Q: The target is an outer membrane protein beta-barrel domain-containing protein, and the starting design is an 84-residue minibinder.

Target: MKKVILATLCLTVLSSAGASEKVGAYLFGVQYQRDTNATDALRFGLGLPFAGVFVGGGAVALSGDAAFLRHTAPATELVQPYYGGGLGLGTVFATSGGTTAGGVSLYPHVLGGANFNVTSQLSLFAEGSVGLDAWIGTGSAVTFGYGVRLGVNYTIR

Starting design: SKKEALRTFNSPLKAVIEEMERFLEAAESSSKRDGATVYKDGKFYFRWGGKLYEVKDKSAVENYKRQLEIAKEMSRILDEIIAQ

Structure prediction before any mutation:
Amino acid sequence: MKKVILATLCLTVLSSAGASEKVGAYLFGVQYQRDTNATDALRFGLGLPFAGVFVGGGAVALSGDAAFLRHTAPATELVQPYYGGGLGLGTVFATSGGTTAGGVSLYPHVLGGANFNVTSQLSLFAEGSVGLDAWIGTGSAVTFGYGVRLGVNYTIR
Amino acid sequence: SKKEALRTFNSPLKAVIEEMERFLEAAESSSKRDGATVYKDGKFYFRWGGKLYEVKDKSAVENYKRQLEIAKEMSRILDEIIAQ
Repeated sequence: MKKVILATLCLTVLSSAGASEKVGAYLFGVQYQRDTNATDALRFGLGLPFAGVFVGGGAVALSGDAAFLRHTAPATELVQPYYGGGLGLGTVFATSGGTTAGGVSLYPHVLGGANFNVTSQLSLFAEGSVGLDAWIGTGSAVTFGYGVRLGVNYTIR
Repeated sequence: SKKEALRTFNSPLKAVIEEMERFLEAAESSSKRDGATVYKDGKFYFRWGGKLYEVKDKSAVENYKRQLEIAKEMSRILDEIIAQ
């Protein structure tokens, strides 16, 4: 199942000729970004960090996210602002004296940031987000959440 | 300029590095809200309902420390490039 899903995602990416693609690393993960037109992109991240201290989320053992980005300047500019929105997903399993707690963290959010396009292929980026941090599992809660993402993207095509 | 762009990026990078270090240095000093991550006695905990639940992923602390070291090295390299 997982290998088939991964293979399908890879084939879909390879079959989308002519679209710009980037791979990246950020402080607590890796990401893939696909430009769908001159201003818009979809981005998918996968991480393993405990980012709750400075991104407002809870503890996670595995996390991922998907985001839509709209750029307000062309990629030929050194500083390229963008805004958008996304959904973060995390999961954690923890124990106290033999009792297990766990569940899923959801982070629907809006975001804003900038690319620093230092070469035609290499960009740094800094991004902030705010949204809802929803916990579903050993009880339920919704709180205000925020996050920071810093990283680098490399354009492969 | 490209040096100015690198400097603009490196500033928030240093702020994040400092927060990551403070998180490891502070025992139970972080958020008291439910769903928060707490670092205590070399382990990560999940706070819920007035209790701390130990995070089962034993590599989580080492992964956090590895990411911190990578971020520090990135900032050091950027400082060198900016200074040239």

How does the binder sit?

A: All structures and outcomes here are computed predictions, not measurements. The binder's first helix lies along a hydrophobic surface, with Phe9 against target Phe116, Leu124, Phe125 and Leu150. On the binder's strands, Phe46 and Trp48 meet target Trp135, while Tyr53 covers target Ala94, Thr95, Ser96 and Ala101. Its second helix rests on target Leu27 and Phe28. Each trial is compared with the reference, the best design so far.

Q: The first edit is D57W, at a binder loop position with no steady target contact. Is the predicted effect on affinity positive, negative or null?

A: Null, so the reference stays. Trp57 reaches target Phe54, but binder Glu19 loses that same partner, perhaps an even trade.

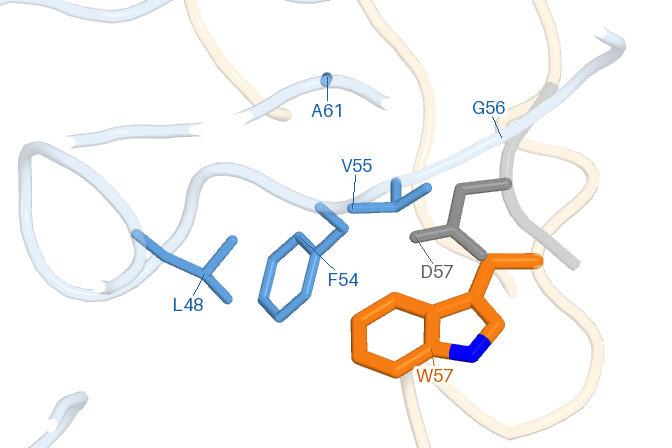
D57W near target Leu48 and Phe54, with the old side chain gray, the new one orange and target residues blue. Only one of the repeated predictions is pictured each time, with dashes for its possible hydrogen bonds; the text follows the consensus of the predictions, so the two can differ.

Q: Binder Ala5 touches target Leu78, and binder Gly35 grazes target Gly57 and Gly58. Could A5I with G35L boost binding?

A: No, the pair is predicted to reduce it. Ile5 adds target Phe116, and Leu35 reaches target Trp135 and Ala141. However, binder Phe9 loses target Phe116, and binder Arg33 loses its salt bridge to target Asp133, so the added bulk may displace useful contacts.

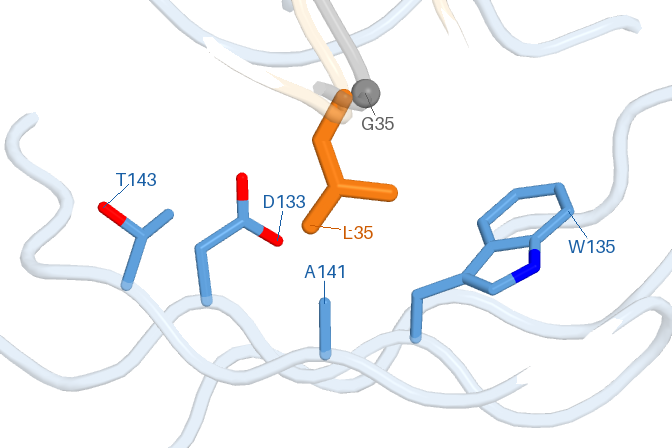
G35L beside target Asp133, Trp135, Ala141 and Thr143.

Q: Binder Phe46 meets target Val92 and Trp135, and loop residue Lys56 meets target Thr95. Evaluate F46W with K56Y.

A: Predicted affinity decreases. The variant has no reliable placement, so contacts cannot explain the loss or single out either edit.

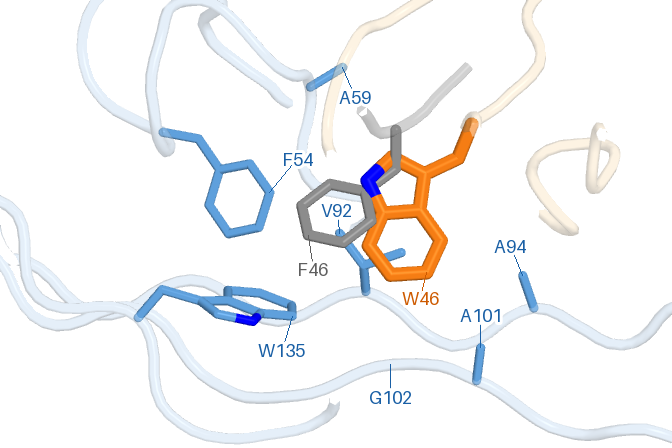
F46W among target Val92, Ala101, Gly102 and Trp135.

Q: Binder Thr8 rests on target Phe116, while Thr37, on the first strand, skims target Phe50 and Gly58. What is expected of T8Y with T37A?

A: Essentially no effect on binding is expected. Tyr8 adds target Val79 and Ala37 brushes target Val53, but losses elsewhere, including the binder's Arg33 salt bridge, may cancel any gain.

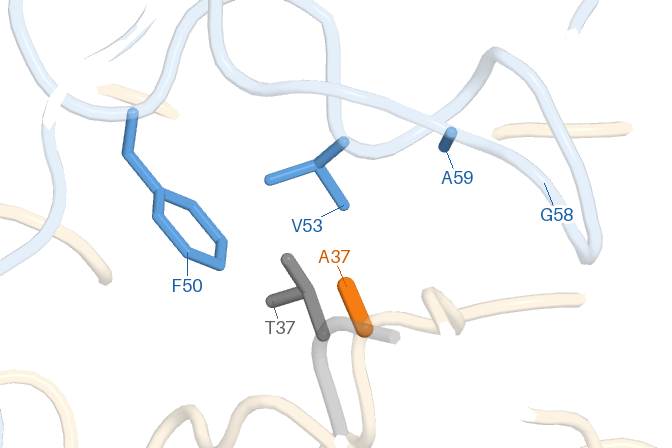
T37A near target Phe50, Val53, Gly58 and Ala59.

Q: Binder Val55, in a loop, touches target Phe50, while Met74, in the second helix, has no steady partner. After V55I and M74F, does the binder attach better?

A: Yes, it is predicted to, and both edits enter the reference. Ile55 meets target Ala59, and Phe74 reaches target Leu124. The ring plausibly extends the hydrophobic patch around binder Phe9, though either edit could be responsible.

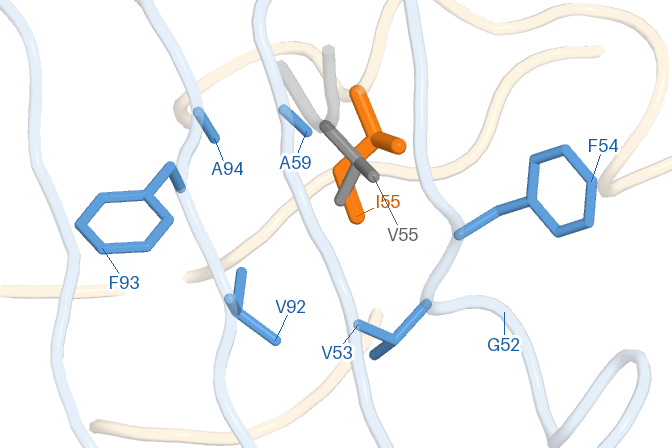
V55I near target Ala59, Val92 and Phe93.

Q: In the binder's first helix, Leu6 grazes target Val118 and Leu124, and Leu13 sits on target Leu150. Which binds more tightly, the variant with L6G and L13Y or the reference?

A: The reference, by a wide predicted margin. No dependable pose emerges. Glycine may weaken the helix, or tyrosine may fit poorly into a greasy site.

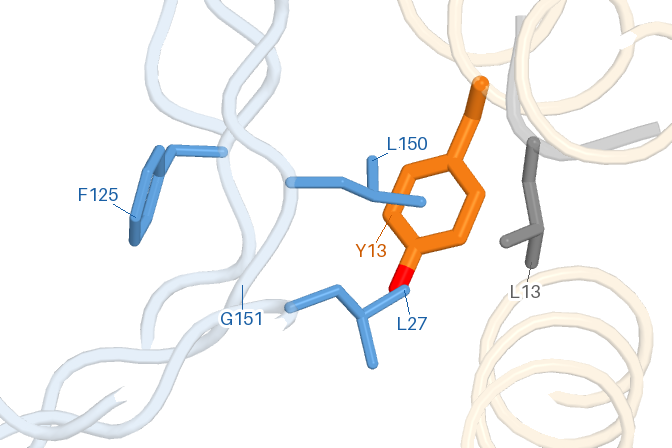
L13Y near target Leu27, Phe125, Leu150 and Gly151.

Q: Binder Pro12 lightly contacts target Leu150, and binder Gln67 lies against target Leu27 and Phe28. Is the effect of P12K with Q67V positive, negative or null?

A: Strongly negative in the prediction, with no trustworthy pose to inspect. A charge beside a hydrophobic surface could be costly, as could a branched valine in the second helix.

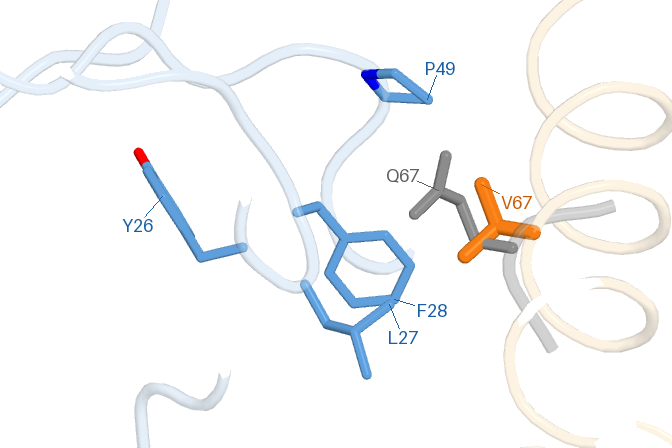
Q67V, laid onto the earlier design's pose, near target Tyr26, Leu27, Phe28 and Pro49.

Q: Binder Lys56 now only brushes target Thr95, and binder Phe74 touches target Leu124. Could K56L with F74L strengthen binding?

A: No, modelled binding weakens. Leu56 gains a backbone hydrogen bond to target Phe93 and lies along that strand. But Leu74 has no steady contact and the binder's Arg33 salt bridge disappears, losses that may outweigh the gain.

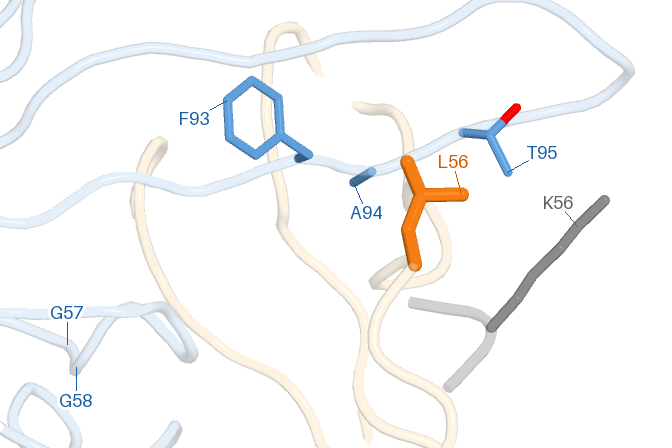
K56L beside target Phe93, Ala94 and Thr95.

Q: Binder Ala5 touches target Leu78, and Tyr53, on the third strand, spans target Ala94, Thr95, Ser96 and Ala101. Evaluate A5I with Y53N.

A: Predicted affinity falls sharply. Ile5 again adds target Phe116, but Asn53 keeps only target Ser96. The pose shifts, and binder Lys2 loses its hydrogen bond to the backbone of target Val118. A small polar amide probably cannot replace the ring, though both edits may contribute.

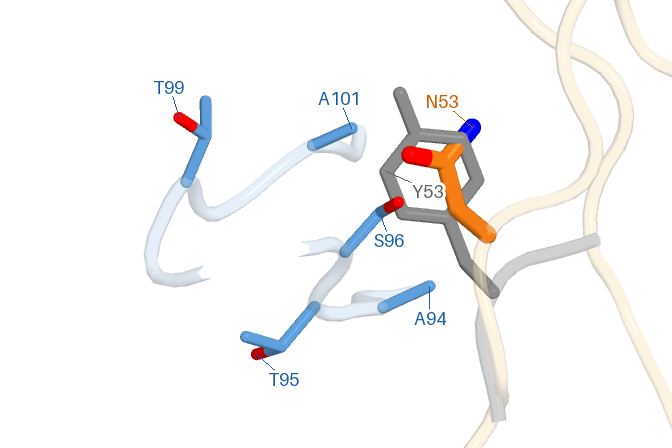
Y53N beside target Ala94, Thr95, Ser96 and Ala101.

Q: Binder Phe9 nestles among target Phe116, Leu124, Phe125 and Leu150. What is the expected effect of F9M?

A: It is expected to diminish binding greatly. Met9 keeps target Leu124 and Leu150 and adds Gly151, but loses both phenylalanines, and second-helix contacts with target Leu27 and Phe28 also slip. This site seems to need an aromatic ring, beyond mere hydrophobicity.

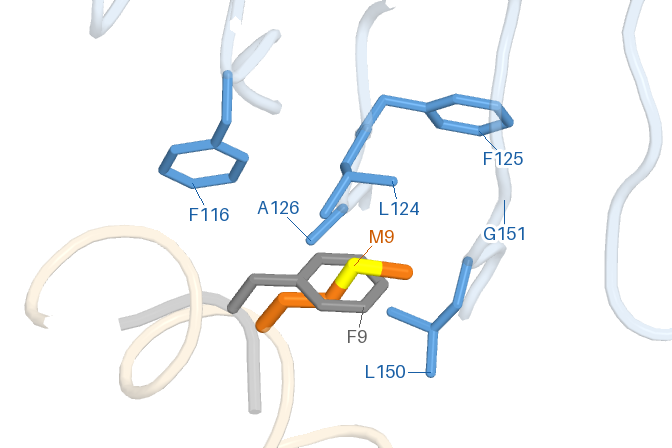
F9M among target Phe116, Leu124, Phe125 and Leu150.

Q: Binder Phe46, on the second strand, still meets target Val92 and Trp135. Does the binder attach better after F46W alone?

A: Yes, in the prediction, and the edit joins the reference. Trp46 keeps both partners and adds target Ala101, Gly102 and Thr138, taking the last from binder Trp48. The larger ring likely fills this surface better. That points to K56Y, or the combination, in the earlier loss, although the reference has since changed.

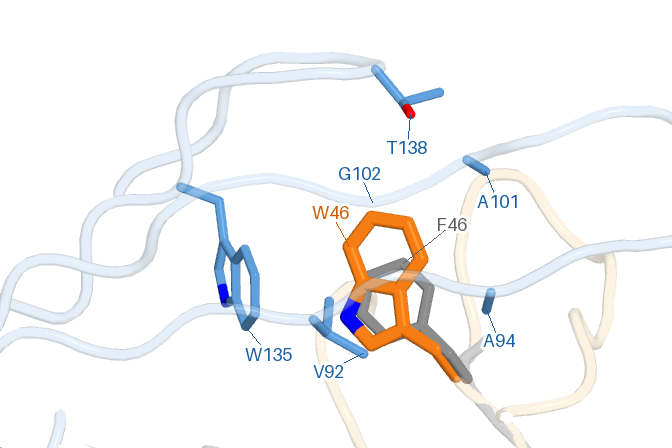
F46W among target Val92, Ala101, Gly102, Trp135 and Thr138.

Q: With binder Ala5 on target Leu78 and binder Tyr53 over the target's Ala94 patch, which binds more tightly, the variant with A5M and Y53N or the reference?

A: The reference is predicted to, by far. Met5 adds target Phe116 and Val118, yet binder Lys2 again loses its hydrogen bond, and Asn53 holds only target Ser96 and Ala101. Losing the ring is a likely cause, but neither Y53N trial isolates it.

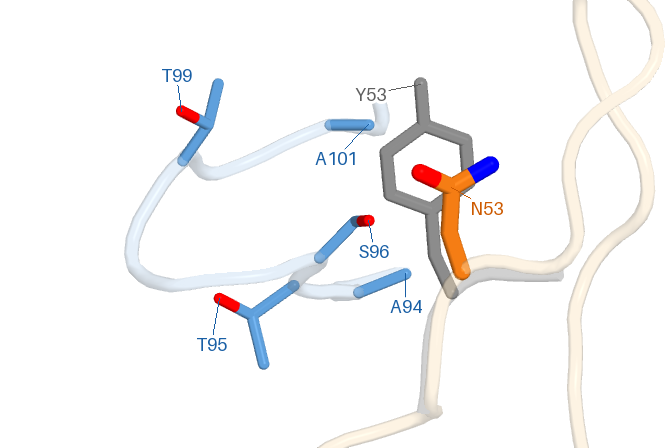
Y53N near target Ala94, Ser96, Thr99 and Ala101.

Q: Binder Tyr53 covers that same patch, and binder Lys56 grazes target Thr95. Is Y53L with K56R positive, negative or null?

A: Negative for computed affinity. Leu53 loses target Ala101, while Arg56 forms a backbone hydrogen bond with target Phe93. As with K56L, that bond apparently fails to offset losses elsewhere.

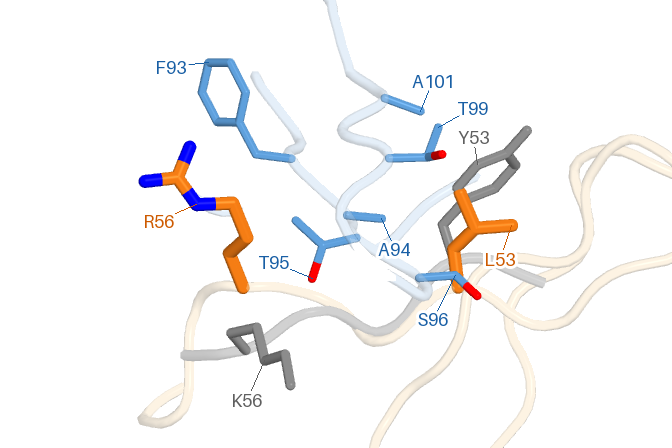
Y53L and K56R beside target Phe93, Ala94, Thr95 and Ser96.

Q: Could Y53L alone, replacing the ring over that patch, boost binding?

A: No, predicted binding drops. Leu53 touches target Ala94 and Ser96 but misses Thr95 and Ala101. Tyrosine's broad, flat ring probably covers these small residues better than leucine or asparagine can.

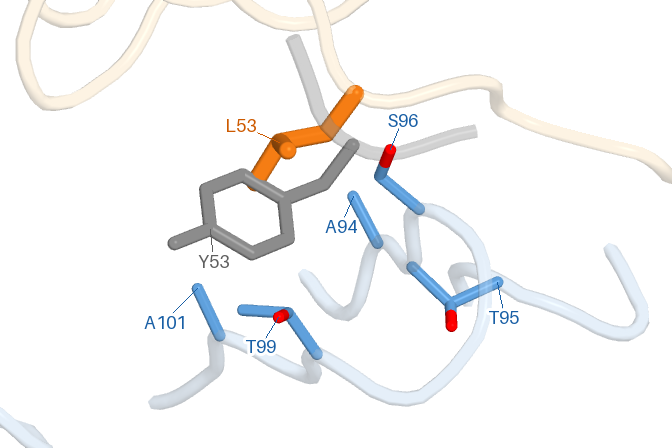
Y53L beside target Ala94, Thr95, Ser96 and Ala101.

Q: Binder Phe44, on the second strand, touches target Ala51 in the reference. Evaluate F44W.

A: Modelled affinity decreases steeply. Trp44 makes no steady target contact, suggesting that the larger ring cannot settle where phenylalanine fits.

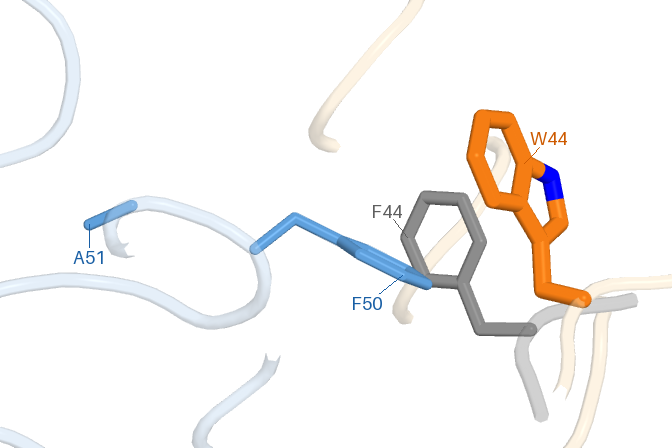
F44W near target Phe50 and Ala51.

Q: Binder Pro12 skims target Leu150, and binder Ala27, in a loop, has no steady partner. What is expected of P12L with A27G?

A: They are expected to enhance binding, and both are kept. Leu12 only brushes target Ala126 and Leu150, Gly27 has no steady contact, and binder Gln67 gains a hydrogen bond to the backbone of target Phe28. Contacts at the edited sites explain little; a more regular helix or a more flexible loop may help.

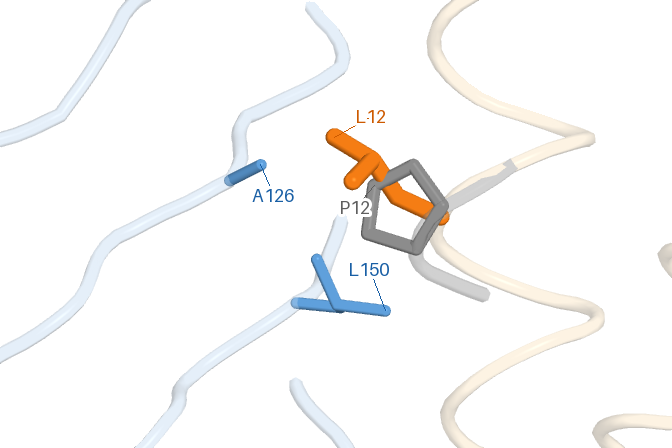
P12L near target Ala126 and Leu150.

Q: Which design is best overall?

A: The one carrying P12L, A27G, F46W, V55I and M74F. It has a confidently modelled interface and is predicted to bind far better than the start.

Final design: SKKEALRTFNSLLKAVIEEMERFLEAGESSSKRDGATVYKDGKFYWRWGGKLYEIKDKSAVENYKRQLEIAKEFSRILDEIIAQ

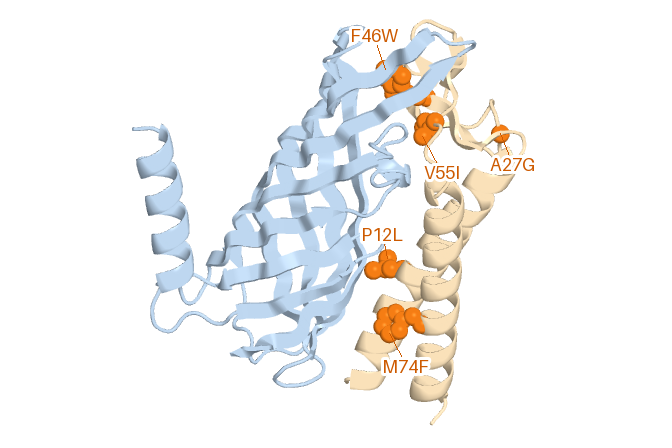
The final complex, with the target pale blue, the binder pale orange and side chains that differ from the start as orange spheres.

Q: What does this target want from a binder?

A: The predictions favor aromatic rings matched to each site: binder Phe9 in the target's Phe116 and Leu150 cluster, Trp46 against target Val92 and Trp135, Tyr53 across the target's Ala94 patch, and Phe44 by target Phe50. They also favor binder Ile55 with Phe74, and Leu12 with Gly27, though only as pairs.

They disfavor giving up the rings at binder positions 9 and 53 or enlarging the one at 44. Less certainly, since these edits come in pairs, they argue against glycine or polar groups on the first helix's hydrophobic face, and against extra bulk at position 5. New contacts seem to help mainly when the established ones survive.